# Substitutions in a nanobody designed against the molybdopterin synthase sulfur carrier subunit

The target was the molybdopterin synthase sulfur carrier subunit from a Chloroflexota bacterium.

Target sequence: MRIKVRGFLTVREVLGGPKELTLEMNEATIAGLLRELSIQFGESFEKMFFDPESGVVNGQVAILVNGRHHSHLPDGLNTVLKDGDDVALFPPIAGG

Starting nanobody, numbered sequentially along the chain: EVQLVESGGGLVQAGGSLRLSCVASGIDIKSSMLAWYRQPPGNERDWVATIALELQSYADSVKGRFTVSRDNAKNTLYLQMNSLEPEDTATYYCWDHPNRIWGQGTLVTVSS

Backbone model:
């Protein structure tokens, strides 16, 4: 399946500069997509999206699947991606 | 404090249009991630649209009929609703993701 990935702000730089890229994946959740991106784009991506001590996804990042924030999806980070999904990635932003 | 205040709801006939507003205070909407949700009577709150920087995205049920936008000078988020259908009847809420804050909601009733 083909996933469109768009990085915003500093994420765009970590992904090499283009506004969007297409990832070919067989089967993936949001969490699986983030791991694949860590493999392709290295430590800069991993440090941004994962807590280095716990290895869990950084709670301050935002991942939007077709515009819907992952925390408002029924399966959260375990949401299964579909062919043609648009995944928008935002760097850590603290509230208030 | 962060506050979101929706307005612009009302009664409209099917096929009509409305523009909802969400005035923000305590945040700068230019740099925020904002969304519209709606709650039909007796149902769960459903996602409608998201705006974040240059991203604008919509639920399939409203694509081509609804447009999300913002006026950074007025710190206001908008939802332009065209070709309204009775199924669009709901309380509409704006949501700010970084602060996890809902507005109070504004009721839209679409009559046949």
């Amino acid at each position: 399946m083909r996933i469109k990935v768009r990085g915003f702000l500093t994420v765009r730089e970590v992904l090499g500069g283009p506004k969007e890229l297409t990832l070919e994946m067989n089967e993936a959740t949001i969490a699986g997509l983030l791991r694949e991106l860590s493999i392709q784009f290295g430590e800069s991506f991993e440090k941004m999206f994962f807590d280095p001590e716990s290895g869990v996804v950084n709670g301050q990042v935002a991942i939007l699947v077709n515009g819907r924030h992952h925390s408002h999806l029924p399966d959260g980070l375990n949401t299964v991606l579909k062919d043609g999904d648009d995944v928008a990635l935002f760097p850590p932003i603290a509230g208030g | 404090e962060v506050q979101l205040v929706e307005s612009g709801g009302g009664l409209v006939q099917a096929g009509g249009s409305l523009r909802l507003s969400c005035v923000a205070s305590g945040i700068d909407i230019k740099s925020s991630m904002l969304a519209w949700y709606r709650q039909p009577p007796g149902n769960e709150r459903d996602w409608v649209a998201t705006i974040a920087l240059e991203l604008q995205s919509y639920a399939d049920s409203v694509k081509g009929r609804f447009t999300v936008s913002r006026d950074n000078a007025k710190n206001t988020l908008y939802l332009q609703m065209n070709s309204l259908e009775p199924e669009d009847t709901a309380t509409y809420y704006c949501w700010d993701h970084p602060n996890r804050i809902w507005g109070q909601g504004t009721l839209v009733t679409v009559s046949s």

All structures and changes in binding were predicted computationally, and none was measured in the laboratory.

## Mutant 1

T50->L and E54->F were made in CDR2 of the starting nanobody, the initial reference. T50 had hydrogen-bonded to the backbone of target G67, and E54 had rested against target F8. The pair was predicted to be damaging and was dropped. No reliable pose emerged; leucine cannot supply threonine's side-chain hydrogen bond, but either substitution could have been responsible.

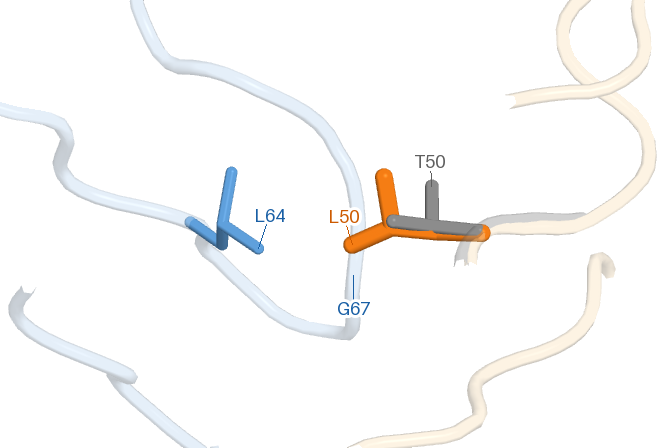
T50->L overlaid on the reference pose near target L64 and G67, with the old side chain gray, the new one orange and target residues blue. These views use one predicted model apiece and draw its polar contacts as dashes; the text counts only contacts that most of the models share.

## Mutant 2

L53->E and S57->N altered CDR2, where L53 had contacted target F8, L9 and F90, and S57 had hydrogen-bonded to the backbone of target N66. Together they were predicted to be tolerated, without displacing the reference. The pose was uncertain, leaving unexplained why a charge introduced beside a hydrophobic patch carried no evident cost.

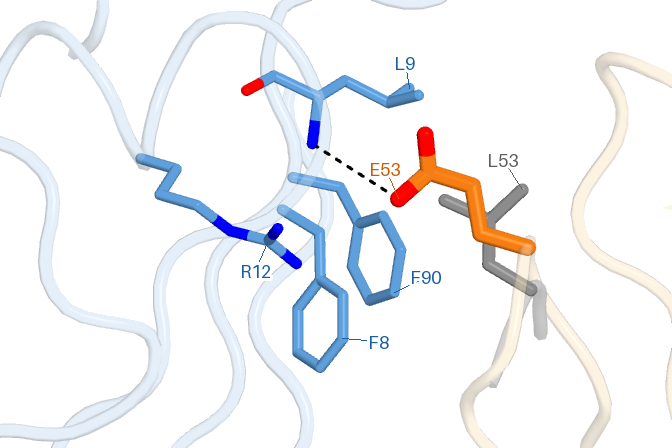
L53->E with target F8, L9, R12 and F90.

## Mutant 3

E54->Y changed only the CDR2 glutamate lying against target F8. A predicted loss followed, and the reference stood. The new contacts could not be placed with confidence. Both aromatic replacements at this position had appeared in losing mutants, suggesting that a bulky ring fitted poorly despite the neighbouring phenylalanine.

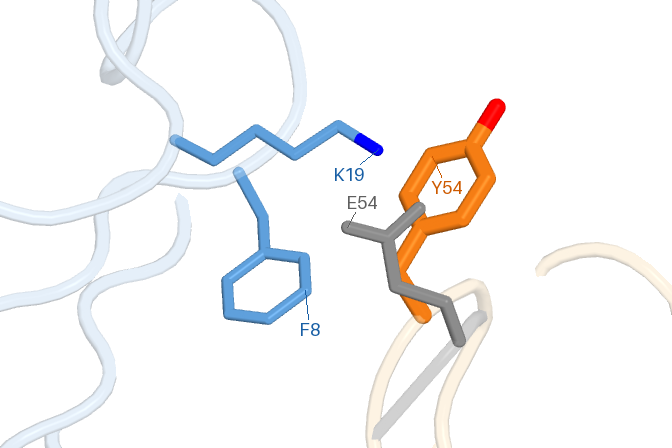
E54->Y overlaid on the reference pose near target F8 and K19.

## Mutant 4

L55->E replaced another CDR2 residue that touched F8, on a target strand. It was predicted to be damaging in the starting background and was set aside. No dependable pose was obtained, but in this setting glutamate may have given up nonpolar contact without gaining a compensating charged partner.

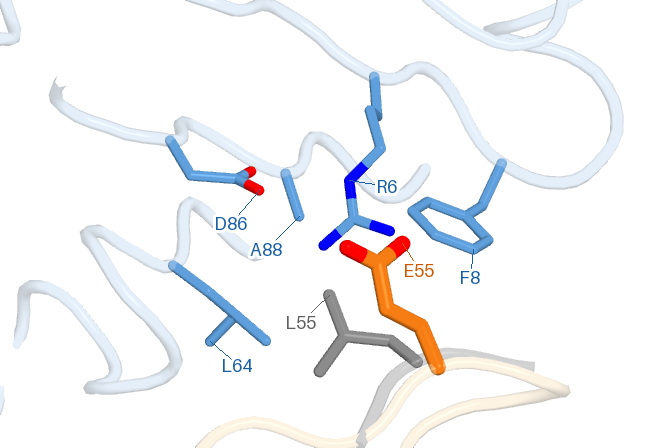
L55->E overlaid on the reference pose near target R6, F8, L64, D86 and A88.

## Mutant 5

S57->W in CDR2 was combined with H97->V in CDR3. S57 had bonded to the target's N66 backbone, while H97 had leaned on target H69. The combination was predicted to be advantageous and became the reference.

W57 spread across target N66, G67, D86 and A88 and hydrogen-bonded to D86, and V97 retained the H69 contact. As the pose shifted, nanobody W95 reached target H69, E54 left target F8, and N99 lost its contacts with target G95 and G96. The broad indole ring, with its hydrogen-bond donor, plausibly helped, although this mutant could not separate the two substitutions.

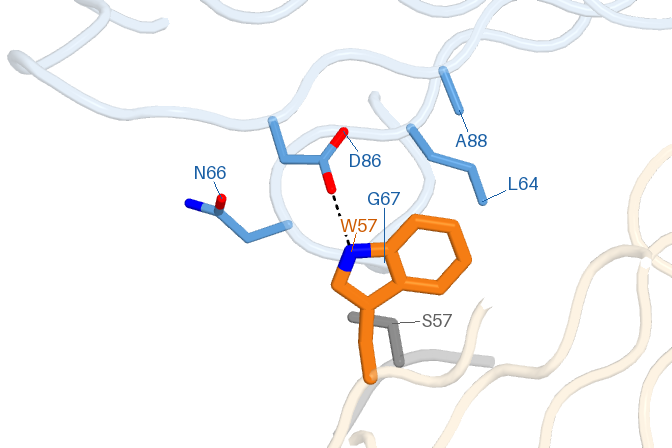
S57->W with target L64, N66, G67, D86 and A88.

## Mutant 6

T50->L was paired with R100->D in CDR3. T50 had packed against target G67 and bonded to its backbone, and R100 had bonded to the backbone of target G59. The result was a large predicted loss, and neither was kept. The pose was unresolved. Both substitutions removed a side-chain hydrogen-bond donor and one reversed a charge, so there were several possible causes.

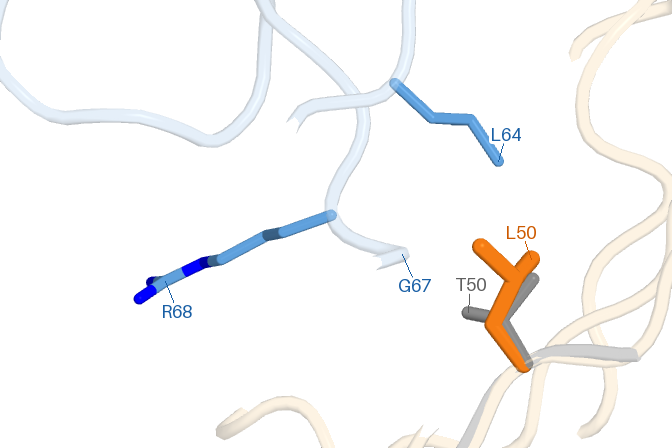
T50->L overlaid on the reference pose near target L64, G67 and R68.

## Mutant 7

A52->F and W57->N were introduced in CDR2. A52 had sat against target F8 and F90, while W57 had covered target N66, G67, D86 and A88 and bonded to D86. This mutant was predicted to be severely damaging and was discarded. No trustworthy pose was available; crowding at position 52 and lost surface at position 57 may both have contributed.

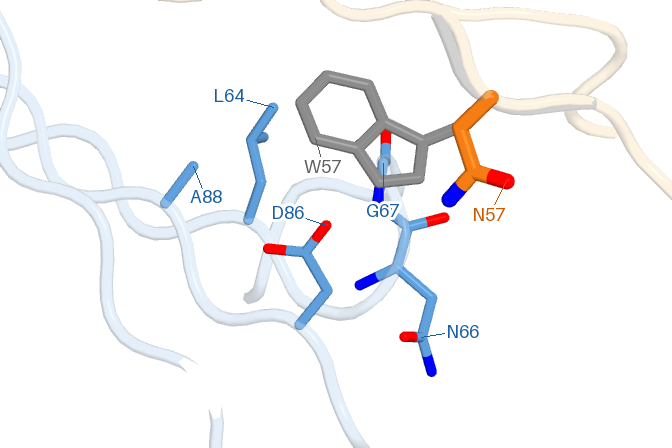
W57->N overlaid on the reference pose near target L64, N66, G67, D86 and A88.

## Mutant 8

A52->F alone enlarged the alanine facing target F8 and F90. It gave a predicted loss, leaving the reference in place. Although the pose was uncertain, the space beside these target rings was probably too tight for a third. The greater loss in mutant 7 suggested that W57->N had added a cost of its own.

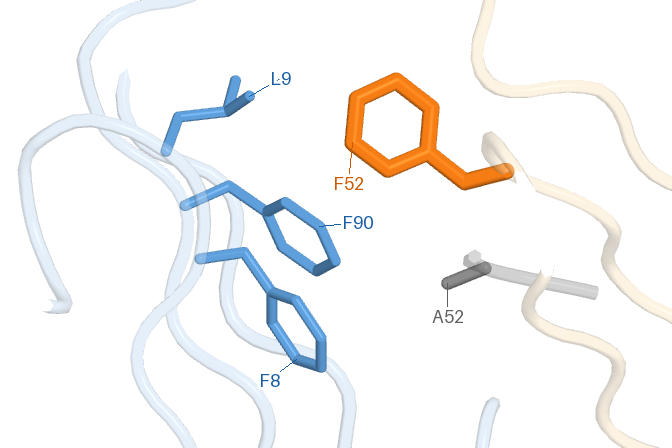
A52->F with target F8, L9 and F90.

## Mutant 9

W57->S restored the original serine while keeping V97, removing the ring that had contacted target N66, G67, D86 and A88. The reversion was predicted to be damaging, so W57 stayed. Serine recovered only its bond to the target's N66 backbone. This isolated a benefit of tryptophan, probably from its wider packing and its bond to D86.

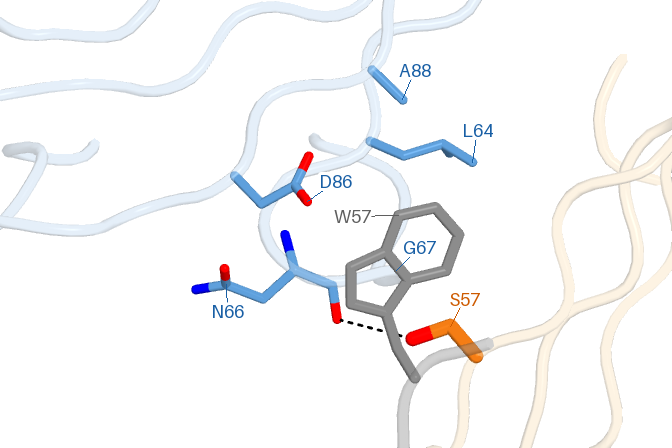
W57->S with target L64, N66, G67, D86 and A88.

## Mutant 10

S31->A in CDR1 accompanied T50->R in CDR2. S31 had only grazed target L9 and F90, whereas T50 had packed and hydrogen-bonded at target G67. A large predicted loss ruled out the pair. With no reliable pose, the cause remained uncertain, though a long, charged arginine at the close G67 contact seemed the likelier source.

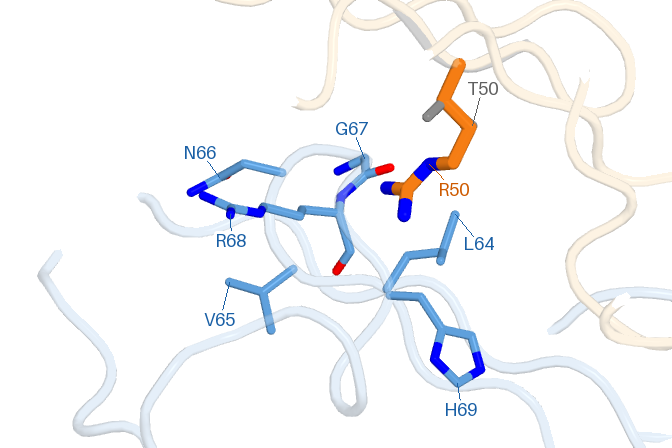
T50->R overlaid on the reference pose near target L64, V65, N66, G67, R68 and H69.

## Mutant 11

S31->N in CDR1 and N99->D in CDR3 changed residues that had lightly brushed the target, S31 at L9 and F90 and N99 at I93. They were predicted to be tolerated, with no clear gain, and were not retained. Both new side chains made the same marginal contacts, consistent with peripheral positions that contributed little.

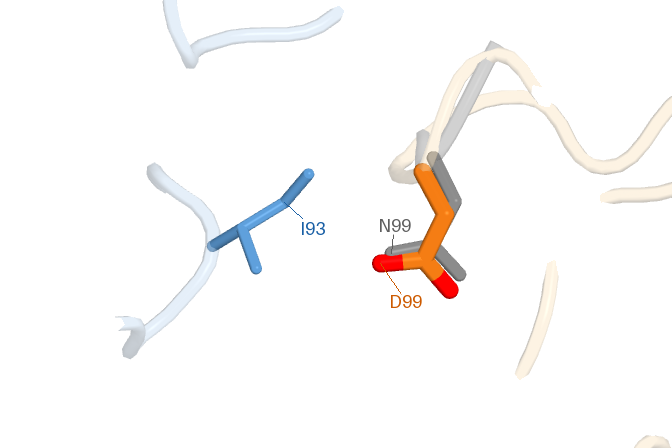
N99->D with target I93.

## Mutant 12

L55->E was made again, now in the reference carrying W57 and V97, where L55 had touched target R6 as well as F8. Here it was predicted to be advantageous, and the mutant became the reference.

E55 formed a salt bridge with target R6 while still packing against F8. The contrast with mutant 4 suggested that the pose shift in mutant 5 had brought position 55 within reach of the arginine, giving the negative charge a partner.

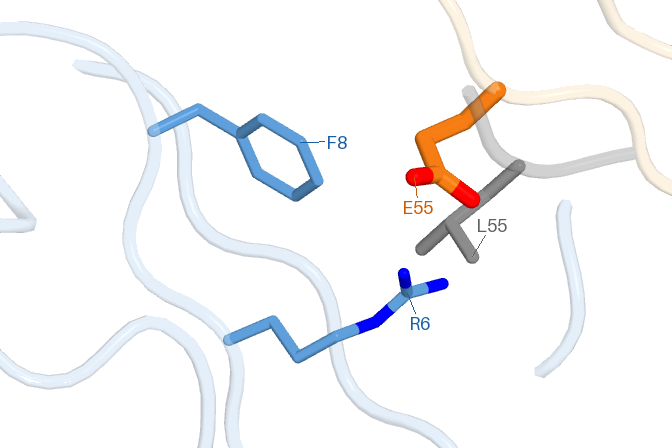
L55->E with target R6 and F8.

## Mutant 13

T50->L was combined with N99->Y. T50 had maintained its packing and backbone bond at target G67, while N99, in CDR3, had no persistent target contact. The mutant showed a predicted loss and was rejected.

L50 contacted target F90 instead of G67, and Y99 found no stable partner. Nanobody W57 also lost its bond to target D86 and its contact with A88. Leucine may therefore have disturbed the seating of CDR2, although it was never tested alone.

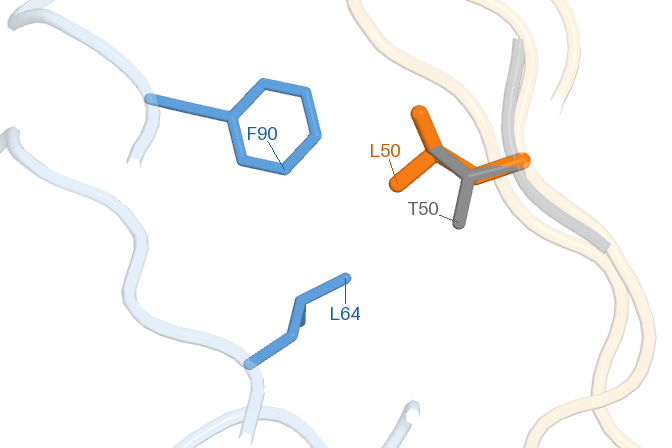
T50->L with the reference nanobody overlaid on the mutant pose, near target L64 and F90.

## Mutant 14

T50->S removed one methyl group from the residue packed and hydrogen-bonded against target G67. Serine was predicted to be damaging, and threonine was retained. S50 preserved both interactions, so the contacts did not explain the loss. Together with the leucine and arginine mutants, this suggested a need for threonine's compact, branched shape as well as its hydroxyl.

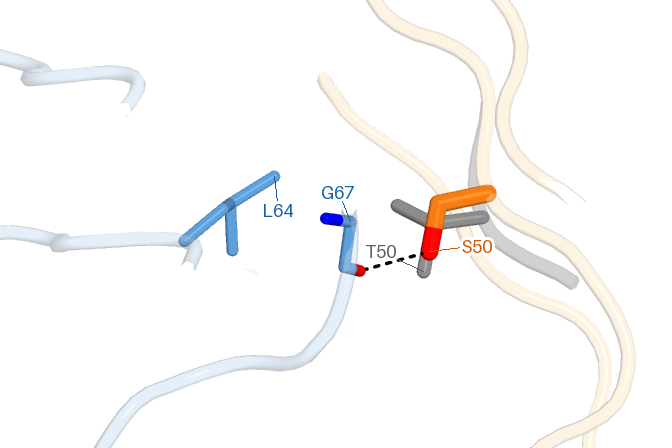
T50->S with target L64 and G67.

## Mutant 15

V97->I and R100->F modified CDR3, where V97 had packed against target H69 and R100 had made only glancing contact with target G59 and H69. The pair was predicted to be neutral and was not carried forward.

I97 only skimmed target A62, L64 and H69, while F100 packed against H69 and nanobody M33 gained contact with target I93. Packing seemed to have been redistributed without net benefit.

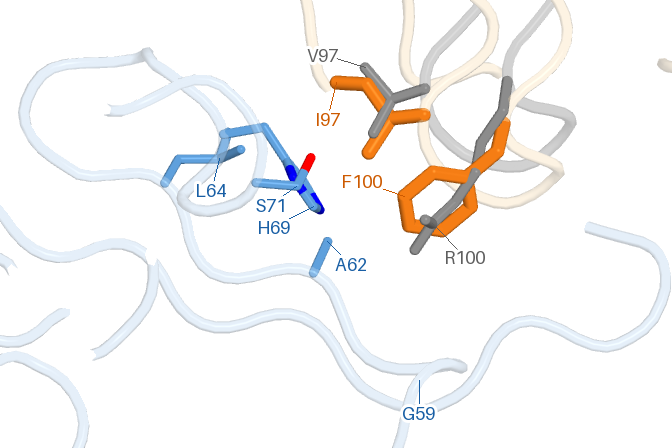
V97->I and R100->F with target G59, A62, L64, H69 and S71.

## Mutant 16

P98->R replaced the CDR3 proline that had rested on target I93. It produced a large predicted gain and became the reference.

R98 kept the I93 contact and hydrogen-bonded to the backbones of target loop residues Q60 and P91. Arginine's long aliphatic stem and multiple donors probably allowed it to preserve packing while reaching backbone carbonyls, to which proline cannot donate a bond.

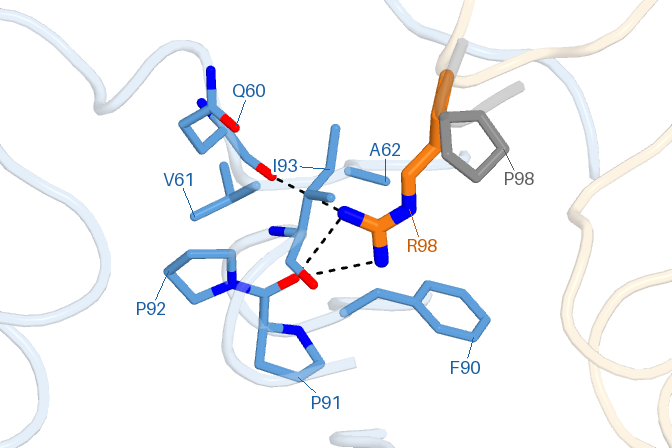
P98->R with target Q60, V61, A62, F90, P91, P92 and I93.

## Final design and the target's preferences

Mutant 16 was the best design overall, carrying L55->E, S57->W, H97->V and P98->R. It showed a large predicted gain over the starting nanobody and a confidently modelled interface.

Final sequence: EVQLVESGGGLVQAGGSLRLSCVASGIDIKSSMLAWYRQPPGNERDWVATIALEEQWYADSVKGRFTVSRDNAKNTLYLQMNSLEPEDTATYYCWDVRNRIWGQGTLVTVSS

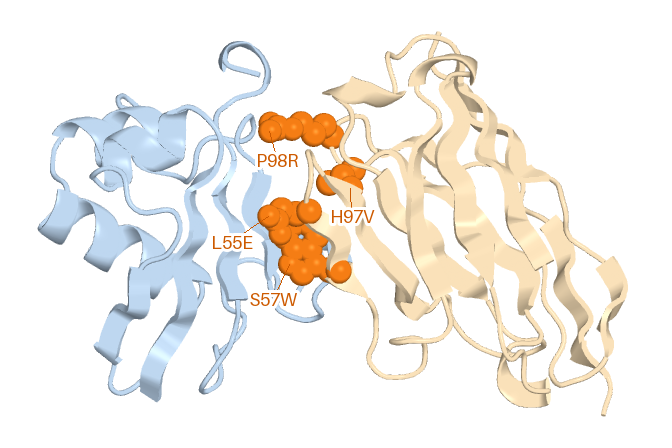
The final complex, with the target pale blue, the nanobody pale orange and side chains that differ from the start as orange spheres.

The predictions favored hydrophobic packing supported by well-placed polar bonds. Nanobody M33, A52 and L53 covered the nonpolar patch formed by target F8, L9, A62, L64 and F90. Framework W47 met target G67 and R68, while Y37, W95, V97 and W102 gathered around target H69 and H72, with Y37 bonding to H72. The framework contacts were never varied, and the benefit of V97 was not isolated.

Four nanobody positions showed the clearest predicted preferences. Position 50 favored threonine against the target's G67 backbone, and position 57 a broad tryptophan ring able to bond to target D86. Position 55 favored glutamate, but only in the background where it reached target R6. Position 98 favored arginine, a long donor spanning the target's Q60 and P91 backbones.

The predictions argued against replacing T50, shrinking W57, or placing aromatic rings at position 52 or, in the starting background, 54. Substitutions at positions 31, 99 and 100, tested only in pairs, brought no predicted gain.